# Reshaping a nanobody interface on a Sphaerospermopsis protein

The target was a plasmid stabilization system protein from Sphaerospermopsis.

Target sequence: MNIAWTPKSLRSFKRLIRKYPNLRPLIEQTLLQLAEDPFYPSLRTHKLKGELANVWSCSIDYNYRILFEFVENTEDQQEAILLLNLGTHDEVY

Starting nanobody, numbered sequentially along the chain: QVQLVESGGGLVQPGRSLRLSCAASGYGFSALGSAWYRQAPGKQRELVASILRSGRTNYADSVKGRFTISRDNGKNTVYLQMNSLKPEDTAVYYCNVGGKVYWGQGTQVTVSS

This is the structural model for those sequences.
Amino acid sequence: MNIAWTPKSLRSFKRLIRKYPNLRPLIEQTLLQLAEDPFYPSLRTHKLKGELANVWSCSIDYNYRILFEFVENTEDQQEAILLLNLGTHDEVY
Amino acid sequence: QVQLVESGGGLVQPGRSLRLSCAASGYGFSALGSAWYRQAPGKQRELVASILRSGRTNYADSVKGRFTISRDNGKNTVYLQMNSLKPEDTAVYYCNVGGKVYWGQGTQVTVSS
Repeated sequence: MNIAWTPKSLRSFKRLIRKYPNLRPLIEQTLLQLAEDPFYPSLRTHKLKGELANVWSCSIDYNYRILFEFVENTEDQQEAILLLNLGTHDEVY
Repeated sequence: QVQLVESGGGLVQPGRSLRLSCAASGYGFSALGSAWYRQAPGKQRELVASILRSGRTNYADSVKGRFTISRDNGKNTVYLQMNSLKPEDTAVYYCNVGGKVYWGQGTQVTVSS
């Protein structure tokens, strides 16, 4: 499944790897697994509730999360994952 | 993980109908689009029909007006109603979920006099 970036998720990624360079390989490994199998057990993928009802969360590690949604391209019928934000639990809510 | 099990294939005469079912288990079925593909011997796997999460459908030209894809999110099931079957429809039919991510094992459909 293809991964797409928003301006916000790209800014968050750059901020995290600048501040915490050791997160880069973890984020990259998480994105590869998310593209291959978004419901792979270690990702702990779940749908958010309330105002974020169409937003999904997966784990990079114990503290860090990726927020995303599933999107569809109506012209070619292809599905993709749109990254909305990355950060700690408190940063992404 | 999404797991898929197809059923409803078989041997039928030309002009008859079959209904294929694909039961999904695991978390996330309703978040993903579904499709049916088929593969005849010696040919590449081809898209037959797709249904987006929104319910919008698409069909291969060879099956338009004869086949109908549908889904029931309450039962985690996607269907293919196949009417006016032709010998050219003979293939293994595969259920797909998540844009080629999750696949069933396939069910044989044989249309022969």

All structures and changes in binding described here came from computation, not from experiment.

## The CDRs around target F39 and Q77

Trial 1 made Y27G/V101Y in the starting design, the first template. Of the two designs, the template was predicted to be the far better binder. In CDR1, Y27 had rested against target F39 and W56 and hydrogen-bonded to the backbone of target K47, while V101 in CDR3 had touched target M1. Glycine has no side chain to replace that ring, but the variant could not be placed reliably, so its contacts were unknown.

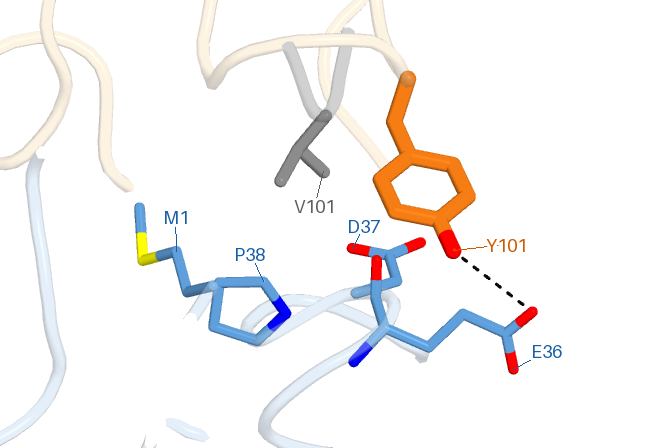
V101Y near target M1, E36 and D37, with the old side chain gray, the new one orange and target residues blue. Throughout, dashed lines are the polar contacts of just the one model drawn; the text goes by what most predictions agree on, which may be fewer bonds.

After L52R/V101P in trial 2, predicted binding deteriorated sharply. L52 in CDR2 had lain against target E72 and Q77. Arginine might seem a natural partner for the glutamate, yet no dependable binding arrangement emerged. Lost leucine packing or a proline constraining the CDR3 backbone could have been responsible.

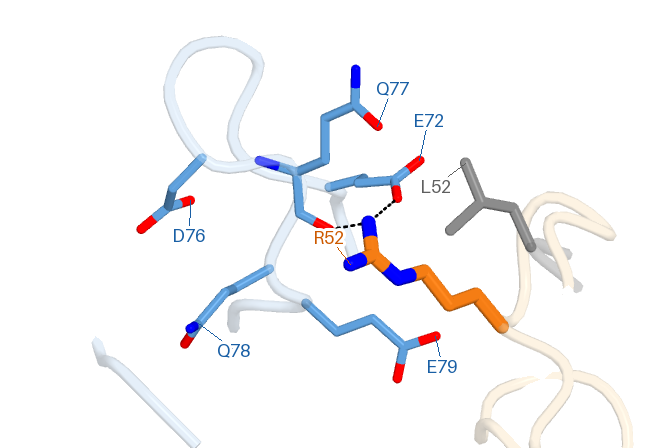
L52R beside target E72, Q77 and E79.

In silico, Y27L/R56S in trial 3 raised the expected affinity greatly. L27 kept the contact with target F39 but gave up those with W56 and K47. Where R56 had only grazed target T74, the small serine settled against it and hydrogen-bonded to target Q77.

Elsewhere, binder L52 reached target T74, the binder's G99 backbone bonded to target E79, and binder Q1 traded its backbone bond with target F39 for contact with P41. A closer fit of CDR2 was a plausible explanation, though neither substitution was tested alone. Both were carried forward in the new template.

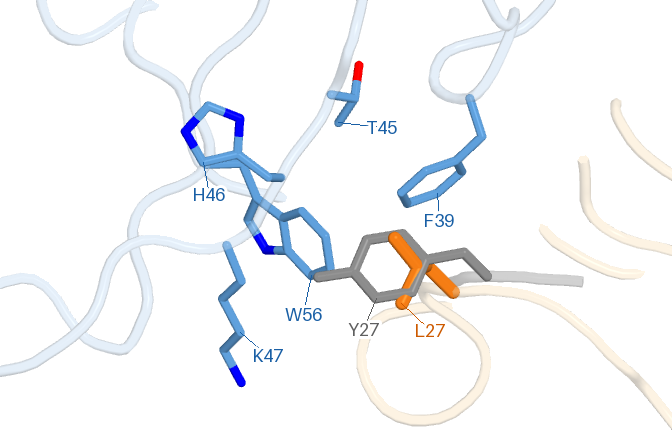
Y27L among target F39, K47 and W56.

When S56R/G98R was modeled in trial 4, the complex was strongly destabilized, and no clear pose remained. Restoring arginine removed the serine hydroxyl that had bonded to target Q77. G98 in CDR3 had only skimmed target M1 and E79, but a glycine with little contact does not necessarily have room for a side chain.

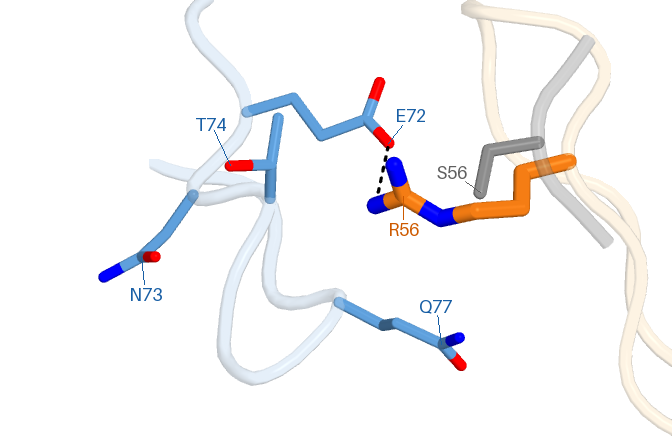
S56R next to target T74 and Q77.

If L27S/L52H were made, trial 5 predicted, binding would probably be severely compromised. L27 had covered target F39, and L52 had spanned target E72, T74, Q77 and E79. The more polar replacements may have weakened packing at both sites, although the variant's position was too uncertain to show this.

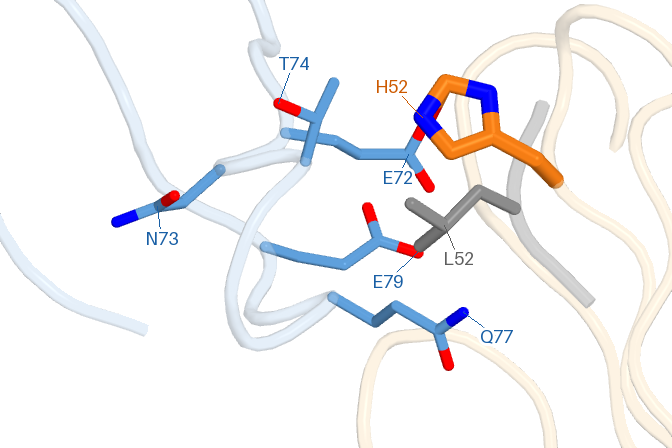
L52H with target E72, T74, Q77 and E79.

## The target's D37–F39 loop and E79 strand

Trial 6 compared G98K/Y102F with the template, and the template was by far the stronger predicted binder. Y102 in CDR3 had lain along target D37, P38 and F39, hydrogen-bonding to D37 and the F39 backbone. Phenylalanine keeps the ring but lacks the hydroxyl. Without a credible pose, that loss could not be separated from the added bulk at binder position 98.

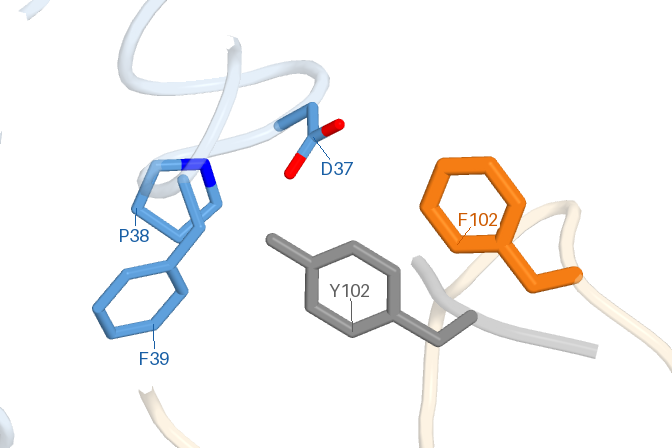
Y102F against target D37, P38 and F39.

Computed binding fell steeply after G28K/G33P in trial 7, leaving the new contacts undefined. In CDR1, G28 had merely brushed target F39 and W56, whereas the G33 backbone had hydrogen-bonded to target E79. Proline has no amide hydrogen to offer a carboxylate, which made it a likely contributor.

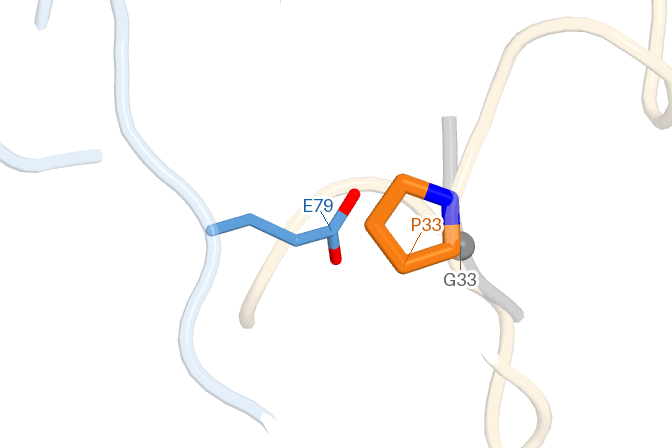
G33P near target E79, with the variant laid onto the template's pose.

In silico, G33S/L52Y in trial 8 lowered the expected affinity. S33 kept the backbone bond to target E79 and added a side-chain bond and packing there. Y52 still met target E72 and Q77, but no longer T74 or E79. Binder S54 also lost its hydrogen bonding to target E72, and binder S56 its packing against target T74, suggesting that the larger ring had nudged CDR2 out of place.

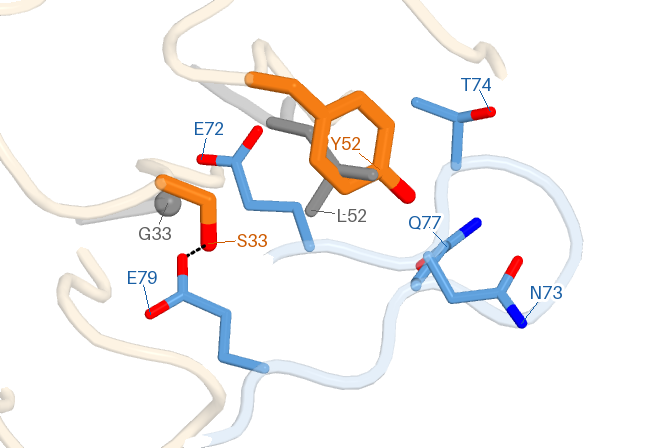
G33S/L52Y beside target E72, T74, Q77 and E79.

When trial 9 modeled R53L/G98H, the complex was greatly destabilized. R53 in CDR2 had held a target strand through hydrogen bonds to the F70 backbone and, from its own backbone, to E72. A leucine side chain cannot hydrogen-bond, and histidine may have crowded CDR3, but there was no trustworthy structure in which to check either idea.

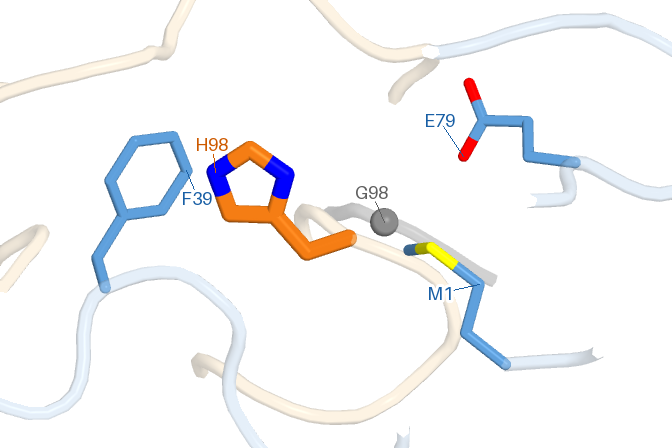
G98H among target M1, F39 and E79.

## The target's strands from F70 to E79

Were S50F/L52I made, as in trial 10, binding would be expected to suffer badly. S50 in CDR2 had sat at the fringe of target Q77, and L52 had pressed against the same residue. The variant's placement was unresolved. A phenyl ring may have been too large, or isoleucine, which branches nearer the backbone, may have fitted less well than leucine.

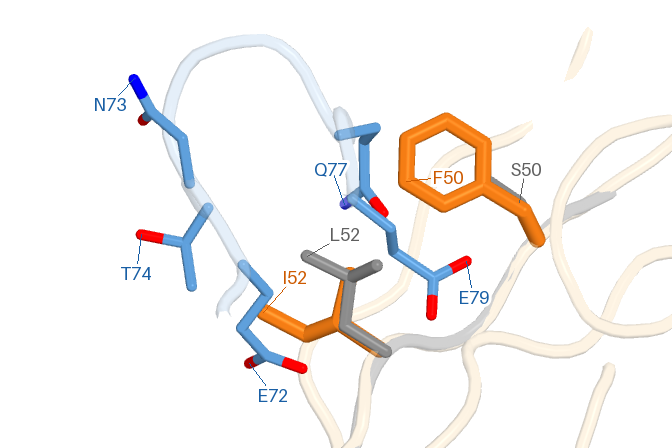
S50F/L52I near target E72, T74 and Q77, with the variant superimposed on the template's pose.

Between the template and the L27Y/L32N variant of trial 11, the prediction heavily favored the template. The variant, which had no well-defined pose, undid one of the trial 3 substitutions and put a polar amide where L32 in CDR1 had met target F70. Since the starting design had docked with Y27, suspicion fell partly on losing this hydrophobic pairing.

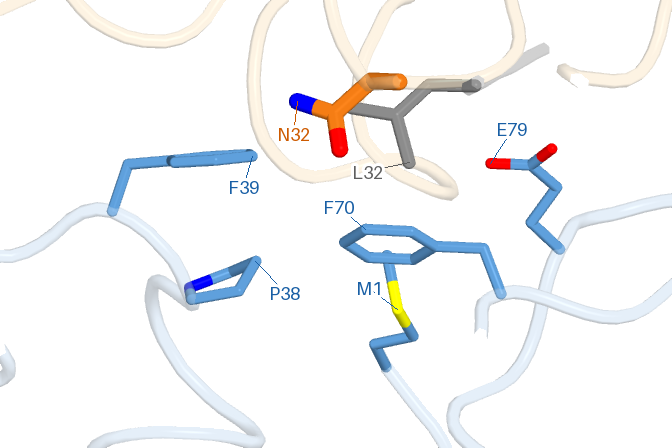
L32N near target F39, F70 and E79.

Predicted binding deteriorated markedly after G33Y/R53T in trial 12, and the new contacts could not be established. Tyrosine added a large ring where the binder's backbone had approached target E79. Threonine was perhaps too short to reproduce the arginine's bond to the backbone of target F70.

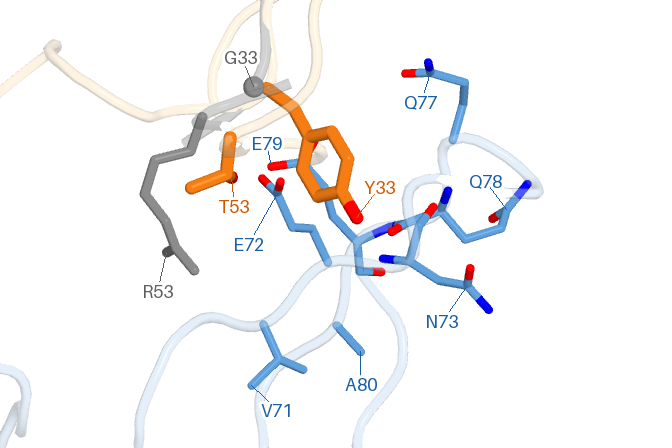
G33Y/R53T near target V71, E72 and E79, with the variant overlaid on the template's pose.

In silico, G33S/L52R in trial 13 reduced the expected affinity. S33 again added a hydrogen bond to target E79, and R52 formed a salt bridge with target E72. However, the leucine's contacts with target T74, Q77 and E79 disappeared, and binder S54 and S56 suffered the same losses as in trial 8. The new polar bonds apparently did not make up for a less well seated CDR2.

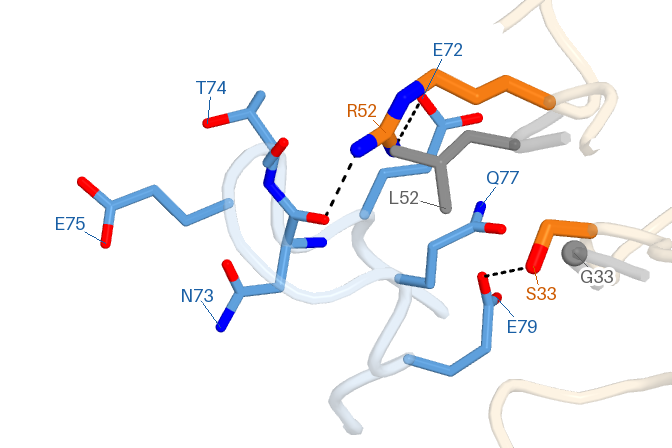
G33S/L52R with target E72, T74, Q77 and E79.

## CDR3 around target M1 and D37

When L27I/V101A was modeled in trial 14, the complex was severely destabilized. I27 still lay against target F39, whereas A101 lost the valine's contact with target M1 and only just reached target E36. That hydrophobic contact may have mattered, but such modest changes did not fully explain so large a drop.

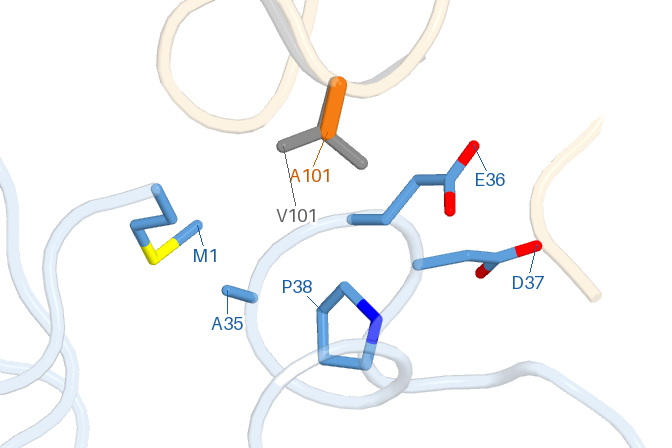
V101A near target M1, E36 and D37.

If S56L/Y102R were made, according to the trial 15 prediction, binding would probably be much weaker. Leucine could not supply the serine's hydrogen bond to target Q77. Arginine offered a charge complementary to target D37, but removed the ring that had lain along that loop. No convincing complex was found, so either change could have been the cause.

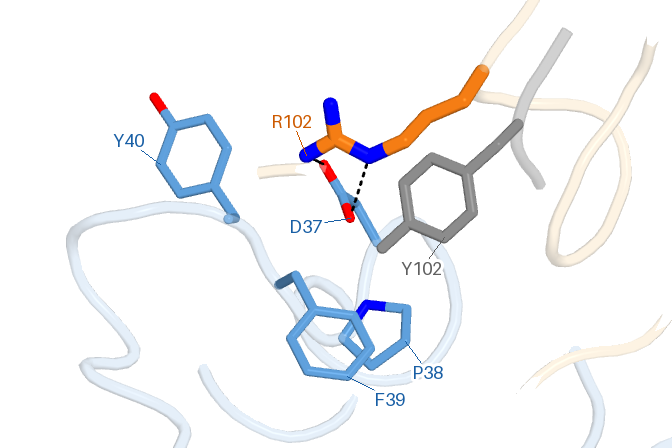
Y102R beside target D37, P38 and F39.

Trial 16 set N58A/V101Y against the template, and the template was the better predicted binder. A58 in CDR2 retained the asparagine's contact with target Q77, while Y101 left target M1 for E36 and D37. Binder L32 gained contact with target F39, but hydrogen bonds from binder G99 to target E79 and from binder Y102 to the target F39 backbone were lost. The bulky tyrosine may have shifted CDR3.

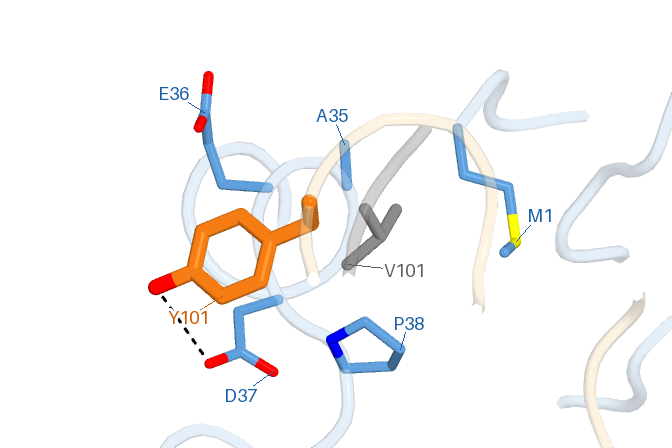
V101Y among target M1, E36, D37 and P38.

## CDR2 and CDR1 around target E72 and F70

After R53K/S54K in trial 17, predicted binding improved. K53 preserved the arginine's hydrogen bonds to the target F70 backbone and E72, and added packing against E72. K54 kept the backbone bond to target E72 while exchanging the serine's side-chain bond for packing.

The long lysine side chains may have fitted around the glutamate, and the extra positive charge may have suited this acidic region, though no salt bridge appeared. Neither substitution could be credited alone, and both entered the template.

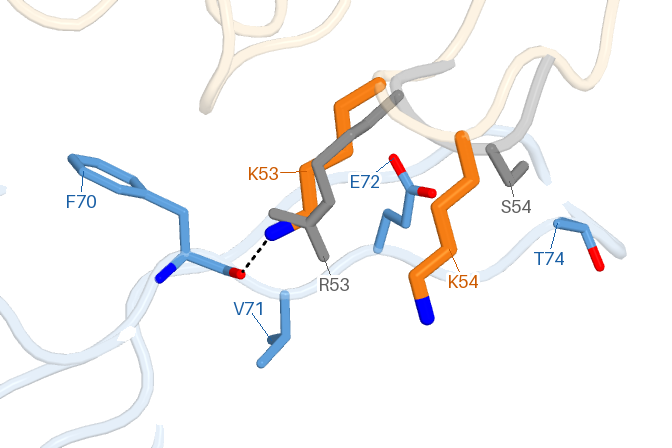
R53K/S54K beside target F70, E72 and T74.

In silico, A31K/L32M in trial 18 lowered the expected affinity greatly. In CDR1, A31 had nestled against target W56 and F70, with binder L32 also on F70. A long, charged lysine probably suited that aromatic patch poorly, but with no reliable pose, a cost from methionine could not be excluded.

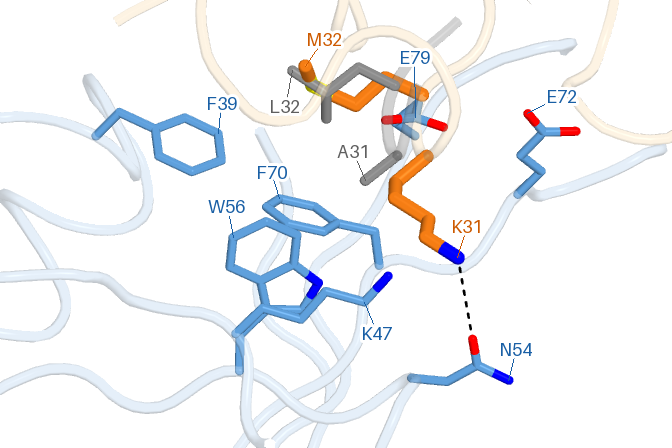
A31K/L32M near target F39, W56 and F70.

## The interface as a whole

The best design was that of trial 17. It carried Y27L/R53K/S54K/R56S and was predicted to bind far better than the starting nanobody, with moderate confidence in its modeled interface.

Final sequence: QVQLVESGGGLVQPGRSLRLSCAASGLGFSALGSAWYRQAPGKQRELVASILKKGSTNYADSVKGRFTISRDNGKNTVYLQMNSLKPEDTAVYYCNVGGKVYWGQGTQVTVSS

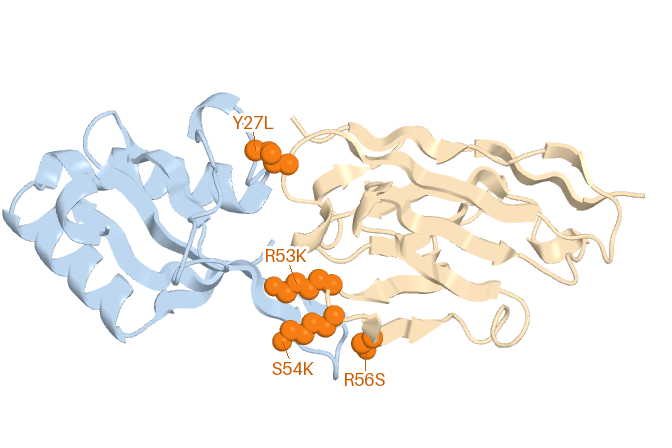
The final complex, with the target pale blue, the binder pale orange and the side chains changed by Y27L/R53K/S54K/R56S as orange spheres.

Because substitutions always came in pairs, preferences at single positions remained inferences. On the target's hydrophobic surface, the predictions favored nonpolar binder side chains: L27 against target F39, a small A31 against target W56 and F70, L32 against target F70, and V101 against target M1. Binder Y102 supplied both a ring and hydrogen bonding to the target's D37–F39 loop.

Around target E72, T74 and Q77, the predictions favored a CDR2 with leucine at 52, lysines at 53 and 54 that kept their backbone bonds to the glutamate, and a small hydrogen-bonding serine at 56. Binder glycines 33 and 99 offered their backbones to target E79.

The predictions disfavored every variant that replaced binder G33, G98, L52, V101 or Y102, as well as those placing lysine at 31 or asparagine at 32. Above all, they argued against gaining a salt bridge or side-chain hydrogen bond at the expense of existing packing and backbone bonds.